# An antibody Fv against a helical face of L-rhamnose 1-epimerase

The antibody covered a mostly helical surface of L-rhamnose 1-epimerase, where two separate stretches of the chain came together with a few loop residues.

Target sequence: MQRIAQVARLLPELREQYLALHSEVWPGVESTLRAAHIRNYSIFLHGDMLFAYYEYHGQDFAADLDTIKDDPETQRWWTFTDPCQVPWPDSATGSRWADLPEIWHLGDDPSPTAEES

Starting Fv: VH: EVQLVQSGAEVKKPGESLKISCKGSGYTSTQVIIGWVRQMPGKGLEWMGDILPSVGMATYSEKFKVQVTISADKSISTAYLQWSSLKASDTAMYYCAREGEEEEDGDAFGLDYWGQGTLVTVSS VL: DIVMTQTPLSLSVTPGQPASISCRSSQSLLYDETDNYLHWYLQKPGQSPQLLIYKASNRFSGVPDRFSGSGSGTDFTLKISRVEAEDVGVYYCSQTFKPTITFGQGTKVEIK

This is the structural model for those sequences.
């Protein structure tokens, strides 16, 4: 299991549109994320800043990301969400989402039956 | 029953503006996408673009993105196609169509319901 | 944009005989080895287009079972097992694999 955290910035004039889109995320987009072994996906908002967190539980993250990128319904979803965002200034590729390095993690409680996978 | 009802035929002169409408009914989802399709006389179908009325955001075919404006008024379930300055080459039939999907998993149907069409004639 | 090429562009059929229309895309329309984002439409004379087949092989509601779709990837076929007078019109394939929808040129079907 991998933990992923990302940051992005909204265009102020399209903030409300972004929020409206996420009030009813398309079932095909959600299904694609689940099929790619993504769990606990949250997007948090402060001002015009978006913070995303999710967990990846699959075996081949690059291949699973490709299935998301190739999904026609997800590509169509992005035609509406991408215009609402501005590339994060430090993004290596001009991407709207910048990866955040994990600097600390509190593990699970120790237990005789608990195994971290 | 799903229905898309378009505004009536238009006869215009070059340089005039025009806004035609497509009113949807028979569905309750707020995430319904309405597309616009052009058919020039004796020619095939061309997708011009679409709009998600709930957020007022449009996607355009590269060919049409500077020629027309697609907009919506979600309070009356209506999408619009608009020209600021018509040309004779804009003479065509214009259809609106719903980009349909399965409710549960979002599987796309393509353009499942179509309006009756709006004939636009632009002549000098 | 994905280019959709139909063959033939015109077809004359004796009533009660089968008809077959081919559609070829410039790139694969197959997602994840399961779904082809290819659809078929009929435009009868003087009418709006109507959806016949979605995702290559699924008949839309109310479409007679004499219509069937097949194919995968880049090559698709629409078949009419027995053409009737009401089947006259122009048939279009279309893709929704990319957000920019494109149509084939159309195939005009007439009765001999």
């Amino acid at each position: 299991m991998q933990r992923i955290a990302q940051v992005a910035r909204l265009l102020p004039e399209l903030r409300e549109q972004y929020l409206a889109l996420h009030s009813e995320v398309w079932p095909g987009v959600e299904s694609t994320l689940r099929a790619a072994h993504i769990r606990n996906y949250s997007i948090f908002l402060h001002g015009d800043m978006l913070f995303a967190y999710y967990e990846y539980h699959g075996q081949d993250f690059a291949a699973d990301l490709d299935t998301i990128k190739d999904d026609p319904e997800t590509q169509r979803w992005w035609t509406f969400t991408d215009p609402c965002q501005v590339p994060w200034p430090d993004s290596a590729t001009g991407s709207r989402w910048a990866d955040l390095p994990e600097i600390w993690h509190l593990g699970d409680d120790p237990s005789p039956t608990a195994e971290e996978s | 029953e799903v229905q898309l009802v378009q505004s009536g035929a238009e006869v215009k002169k070059p340089g005039e503006s025009l806004k035609i409408s497509c009113k949807g009914s028979g569905y309750t989802s707020t995430q319904v996408i309405i597309g616009w399709v052009r058919q020039m006389p004796g020619k095939g179908l061309e997708w011009m673009g679409d709009i998600l009325p709930s957020v007022g955001m449009a996607t355009y075919s590269e060919k049409f993105k500077v020629q027309v404006t697609i907009s919506a008024d979600k309070s009356i379930s209506t999408a619009y196609l608009q020209w600021s300055s018509l040309k004779a080459s804009d003479t065509a039939m214009y259809y609106c169509a719903r980009e349909g999907e399965e409710e549960e998993d979002g599987d796309a149907f393509g353009l499942d319901y179509w309006g009756q069409g709006t004939l636009v004639t632009v002549s000098s | 944009d994905i280019v959709m090429t139909q063959t033939p562009l015109s077809l004359s059929v004796t009533p009660g005989q089968p008809a077959s229309i081919s559609c070829r895309s410039s790139q694969s329309l197959l997602y994840d080895e399961t779904d082809n984002y290819l659809h078929w439409y009929l435009q009868k004379p003087g009418q709006s287009p109507q959806l016949l087949i979605y995702k290559a092989s699924n008949r839309f509601s109310g479409v007679p079972d004499r219509f069937s779709g097949s194919g995968s990837g880049t090559d698709f076929t629409l078949k009419i097992s027995r053409v009737e007078a009401e089947d006259v019109g122009v048939y279009y394939c279309s893709q929704t694999f990319k957000p920019t929808i494109t149509f084939g040129q159309g195939t005009k079907v007439e009765i001999k």

One stretch of the target ran from Gln17 to Thr32 and the other from Asp70 to Cys84. Numbering is sequential along each chain and follows no antibody scheme. Binder residues are labelled heavy-chain or light-chain. All structures and outcomes described here were computed, and none was observed in an experiment. Each step was compared with the baseline, the best design up to that point.

## Heavy-chain loops over the target helices

Step 1, heavy-chain V55I, was level with the starting baseline by the score. In CDR-H2, valine had rested against the target's Gln17 and Leu21. The longer isoleucine kept both and also reached Phe80, but the added contact brought no evident benefit, and valine stayed.

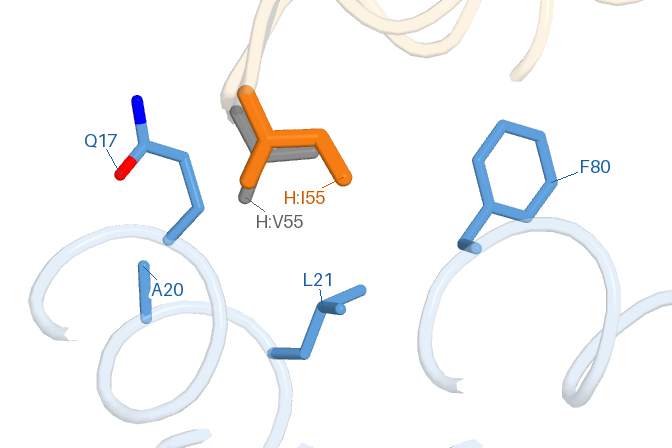
Heavy-chain V55I, with the old side chain in gray, the new one in orange and target Gln17, Ala20, Leu21 and Phe80 in blue. Here and below, any dashes link polar atoms that lie close in one sampled model; the text counts only contacts that most of the models share.

Step 2 made heavy-chain D105S in CDR-H3 and left the score essentially unchanged. The aspartate's backbone had hydrogen-bonded to that of target Gly28, whereas serine made no lasting contact. That bond apparently contributed little, and the mutation was not kept.

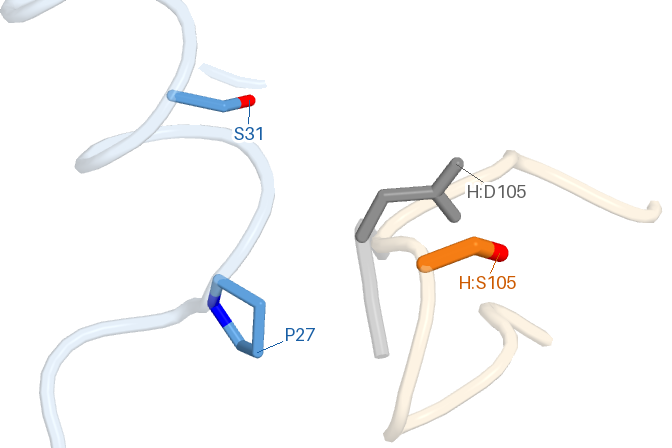
Heavy-chain D105S beside target Pro27 and Ser31.

Step 3, heavy-chain Q31V/I33D in CDR-H1, was inferior by the score and was dropped. Valine still lay against target Glu24 and Trp26 but lacked glutamine's hydrogen bonds to them. Isoleucine had touched target Trp26, Arg76 and Phe80, while aspartate retained only Phe80. A charge beside aromatic rings may have been costly to desolvate, although the two mutations were not separated.

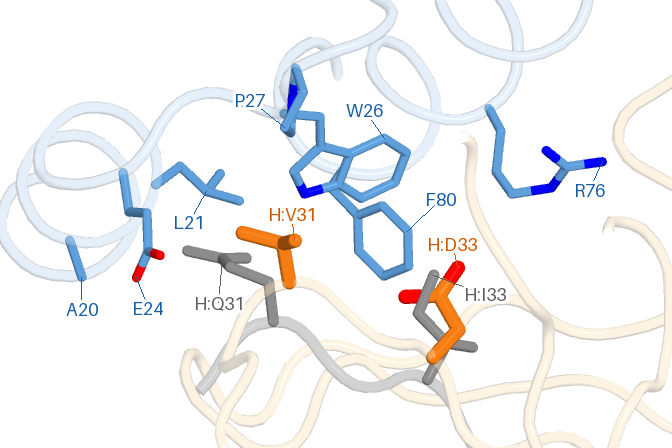
Heavy-chain Q31V/I33D among target residues including Glu24, Trp26, Arg76 and Phe80.

## The light chain around target Pro72

In step 4, light-chain F97R in CDR-L3 was superior by the score and became the baseline. Phenylalanine had simply leaned on target Pro72. Arginine preserved that contact and added a salt bridge to target Asp70 and a hydrogen bond to its backbone. Its aliphatic stem and charged tip probably suited a proline flanked by acids. Elsewhere, heavy-chain Thr59 settled against target Thr79 and Phe80.

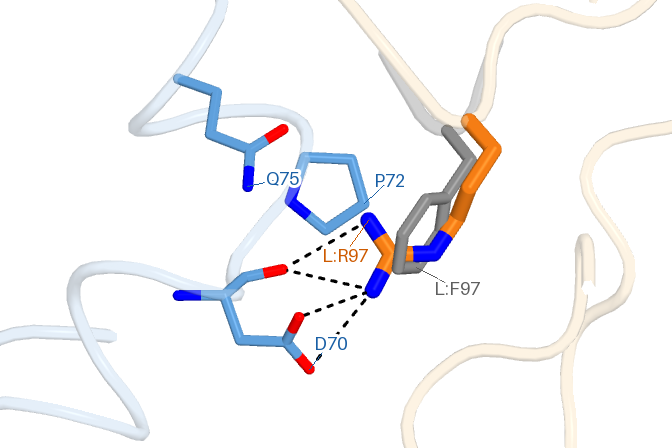
Light-chain F97R with target Asp70, Pro72 and Gln75.

Step 5, light-chain Y31K in CDR-L1, proved inferior by the score, so tyrosine remained. Both side chains packed against target Asp71 and Pro72, and lysine replaced tyrosine's hydrogen bond to Asp71 with a salt bridge. Heavy-chain Ile33 also lost touch with target Arg76. The contacts did not clearly explain the result, but pairing opposite charges was evidently no guarantee of improvement.

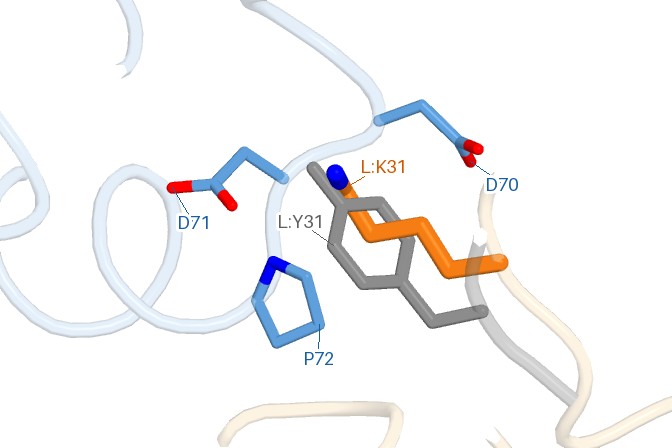
Light-chain Y31K with target Asp70, Asp71 and Pro72.

## Contacts around target Trp26 and Asp71

Step 6 introduced heavy-chain Q31Y/D107R, which was superior by the score and was carried forward. Tyrosine stayed against target Glu24 but gave up glutamine's hydrogen bonds. In CDR-H3, aspartate had only grazed target Glu73. Arginine packed against Glu73 and Gly28, hydrogen-bonded to Thr32 and the Gly28 backbone, and formed a salt bridge with Asp71, linking both stretches of the target. Heavy-chain Ala108 also gained a backbone hydrogen bond to target Glu73. Charge reversal near these acids was a plausible cause, though neither mutation was made alone.

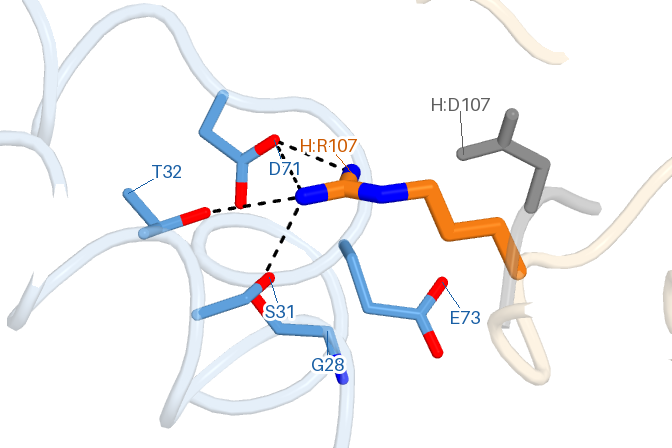
Heavy-chain D107R with target Gly28, Ser31, Thr32, Asp71 and Glu73.

By the score, step 7, heavy-chain Y31F/I33F, was inferior, and the baseline held. The phenylalanine replacing tyrosine extended its contacts from target Glu24 to Trp26 and Pro27. The one replacing isoleucine added target Arg76 to Trp26 and Phe80. However, heavy-chain Ala108 lost its backbone hydrogen bond. The extra bulk may have shifted neighbouring loops, but the contacts left the cause uncertain.

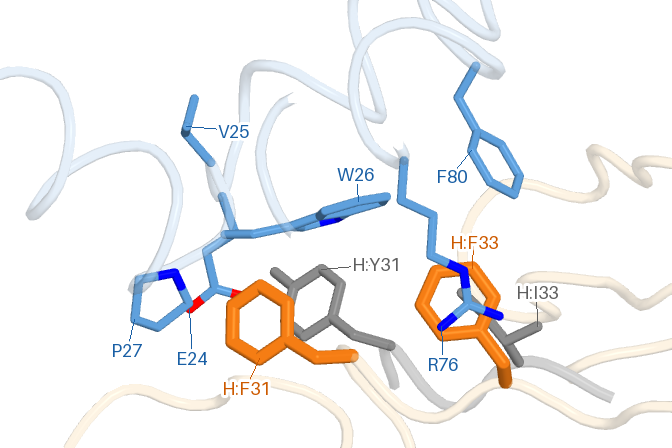
Heavy-chain Y31F/I33F near target Glu24, Trp26, Pro27, Arg76 and Phe80.

Step 8, light-chain Y37W/R97N, was inferior by the score and was set aside. In CDR-L1, tryptophan met target Pro72 just as tyrosine had. Asparagine, shorter than arginine and uncharged, lost the bonds to target Asp70 and only brushed Pro72 and Gln75. That loss seemed the likelier cause, although a cost from tryptophan could not be excluded.

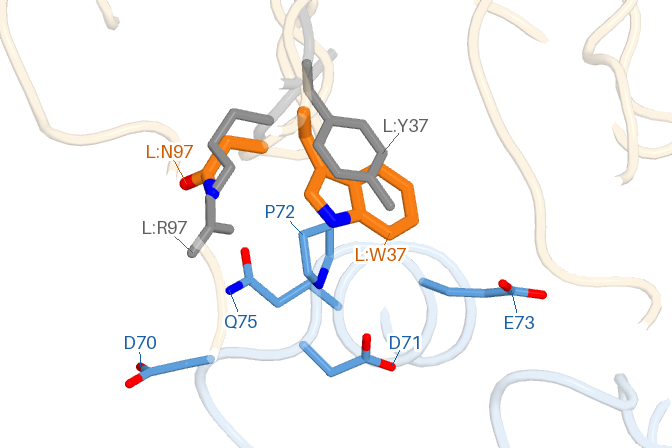
Light-chain Y37W/R97N with target Asp70, Asp71, Pro72, Glu73 and Gln75.

Step 9 paired heavy-chain R107Y with light-chain Y31F, and the pair was inferior by the score. The new tyrosine made only marginal contact with target Glu73, abandoning arginine's links to Gly28, Thr32 and Asp71. Phenylalanine lay against target Asp70, Asp71 and Pro72 but had no hydroxyl to bond with Asp71. Both mutations thus removed a polar partner of the same aspartate, and neither was kept.

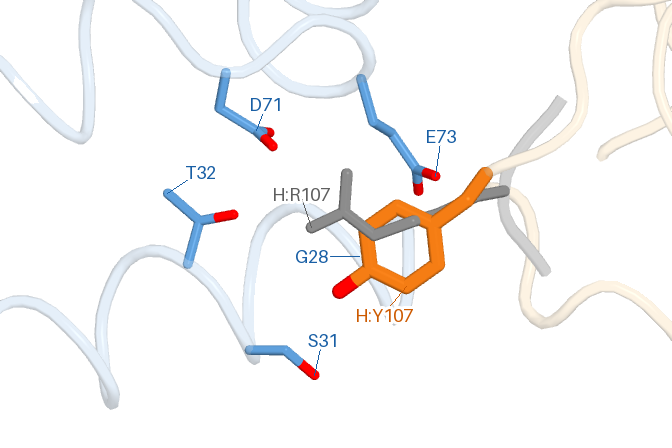
Heavy-chain R107Y with target Gly28, Ser31, Thr32, Asp71 and Glu73.

Step 10, light-chain Y31E/R97A, was far inferior by the score and was discarded. Glutamate lost tyrosine's hydrogen bond to target Asp71 and put a negative charge near Asp70, while alanine removed arginine's bonds to Asp70. Light-chain Asp32 also ended up close to target Asp71. Repulsion between acids, combined with the missing positive charge, probably accounted for the large decline.

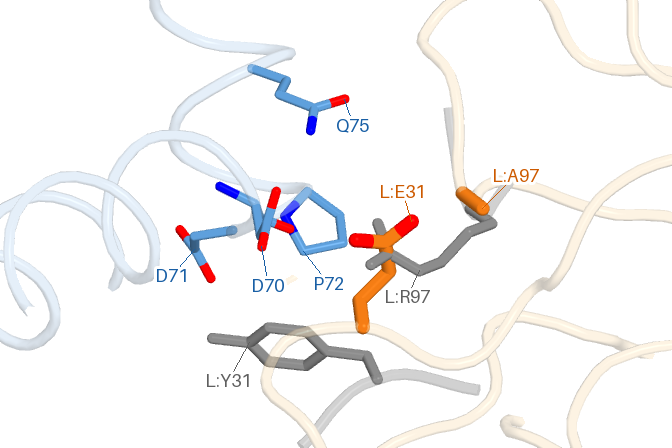
Light-chain Y31E/R97A with target Asp70, Asp71, Pro72 and Gln75.

In step 11, heavy-chain Y31R was comparable to the baseline by the score, and tyrosine was retained. Packing moved from target Glu24 to Trp26 and Pro27. Meanwhile, heavy-chain Arg107 exchanged its bonds to target Gly28, Thr32 and Asp71 for a salt bridge and a backbone hydrogen bond to Glu73. This suggested that more than one target acid could serve as its partner.

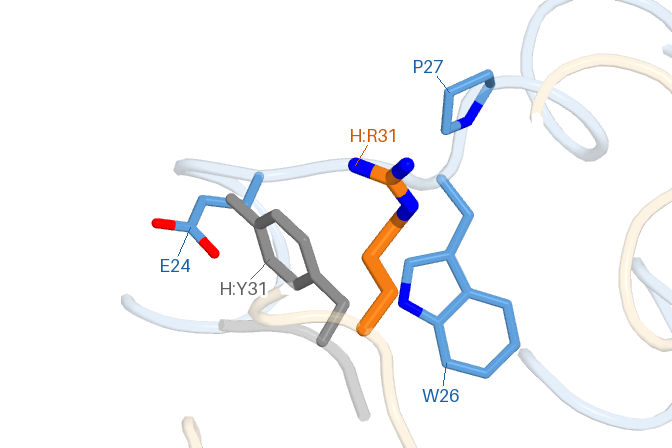
Heavy-chain Y31R with target Glu24, Trp26 and Pro27.

## Along the helix bearing target Arg76

Step 12 combined heavy-chain Y31N with light-chain P99Y and was inferior by the score. Asparagine hydrogen-bonded to target Glu24 where tyrosine had packed. In CDR-L3, proline had fitted against target Gln75 and Thr79, but its replacement reached only Thr79. Heavy-chain Thr59 gained a hydrogen bond to target Thr79 and lost Phe80. The compact, rigid proline may have suited this helix better, but either mutation could have been responsible, and both were dropped.

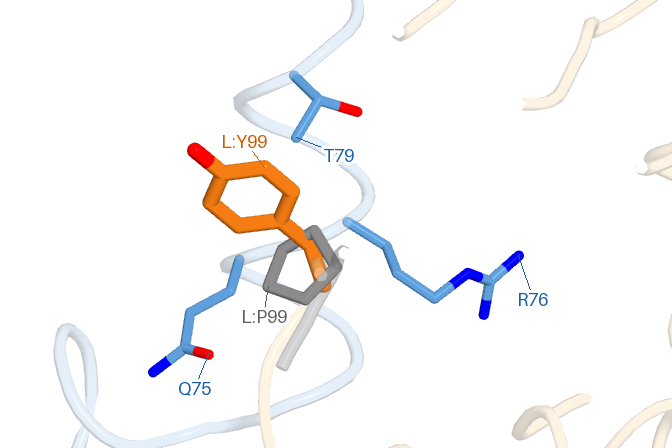
Light-chain P99Y with target Gln75, Arg76 and Thr79.

Step 13, heavy-chain E99L/A108Y in CDR-H3, was superior by the score and became the baseline. Glutamate had formed a salt bridge with target Arg76 in the starting design, but by now scarcely reached it. Leucine packed against that arginine instead. Tyrosine kept alanine's backbone hydrogen bond to target Glu73 and added packing against Trp26, Glu73 and Arg76. Long charged side chains also offer nonpolar surface, and the two mutations together probably filled the space around them more closely.

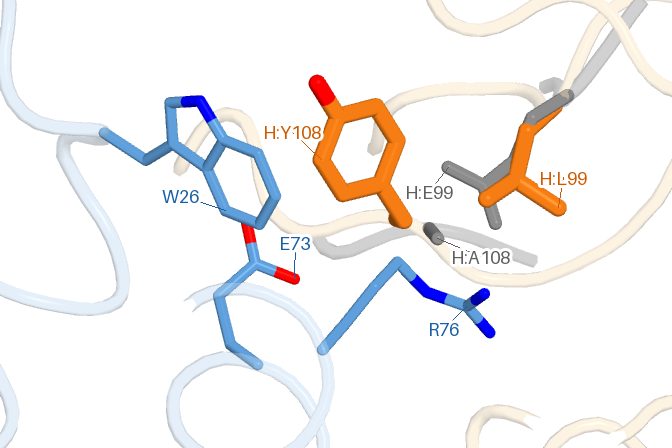
Heavy-chain E99L/A108Y with target Trp26, Glu73 and Arg76.

Step 14 joined heavy-chain I33Y to light-chain R97W, giving a design far inferior by the score. Tyrosine added target Arg76 to isoleucine's contacts with Trp26 and Phe80. Tryptophan still covered target Pro72 but lost arginine's salt bridge and hydrogen bond to Asp70. The missing bonds, crowding by the larger rings, or both could have explained the decline. The baseline stood.

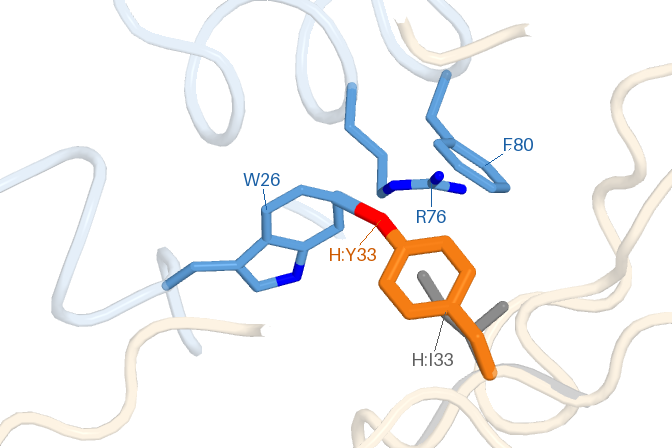
Heavy-chain I33Y with target Trp26, Arg76 and Phe80.

## CDR-H2 beside target Leu21

Step 15, heavy-chain V55K, was about equal to the baseline by the score and was not adopted. Lysine kept valine's contacts with target Ala20 and Leu21, lost Gln17 and formed a salt bridge with Glu24. The cost of desolvating and ordering a flexible lysine may have offset that attraction.

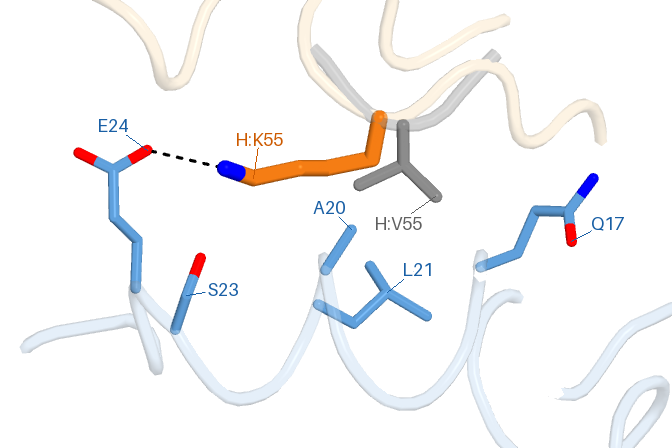
Heavy-chain V55K with target Gln17, Ala20, Leu21, Ser23 and Glu24.

## The interface as a whole

The best design was that of step 13, which carried heavy-chain Q31Y/E99L/D107R/A108Y and light-chain F97R. It was far superior to the start by the score, and its interface was predicted with confidence.

Final Fv: VH: EVQLVQSGAEVKKPGESLKISCKGSGYTSTYVIIGWVRQMPGKGLEWMGDILPSVGMATYSEKFKVQVTISADKSISTAYLQWSSLKASDTAMYYCARLGEEEEDGRYFGLDYWGQGTLVTVSS VL: DIVMTQTPLSLSVTPGQPASISCRSSQSLLYDETDNYLHWYLQKPGQSPQLLIYKASNRFSGVPDRFSGSGSGTDFTLKISRVEAEDVGVYYCSQTRKPTITFGQGTKVEIK

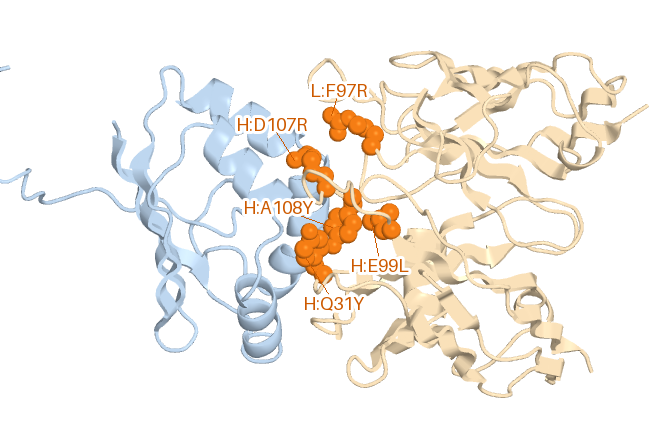
The final complex, with the target in pale blue, the binder in pale orange and side chains that differ from the start as orange spheres.

Opposite the target's acidic Asp70, Asp71 and Glu73, the predictions favored well-placed arginines. Light-chain Arg97 had the clearest support, since it improved the design alone and every variant that replaced it was inferior. Heavy-chain Arg107, changed only in pairs, connected target Asp71 to Gly28 and Thr32. At light-chain position 31, a tyrosine that both packed and hydrogen-bonded was preferred to lysine.

Around target Trp26, Arg76, Thr79 and Phe80, the predictions favored close nonpolar packing from heavy-chain Leu99 and Tyr108 together, alongside heavy-chain Ile33 and light-chain Pro99. Heavy-chain Leu52 and Met57 also covered target Phe80, and heavy-chain Asp50 paired with target Arg76, but these were never varied. Heavy-chain positions 31, 55 and 105 tolerated the single mutations tried.

The predictions argued against placing acids opposite the acidic patch or removing its polar partners. More tentatively, because the evidence came from paired mutations, they disfavored an acid or an aromatic ring at heavy-chain position 33 and a bulky replacement for light-chain Pro99. An extra contact or salt bridge did not by itself ensure better predicted binding.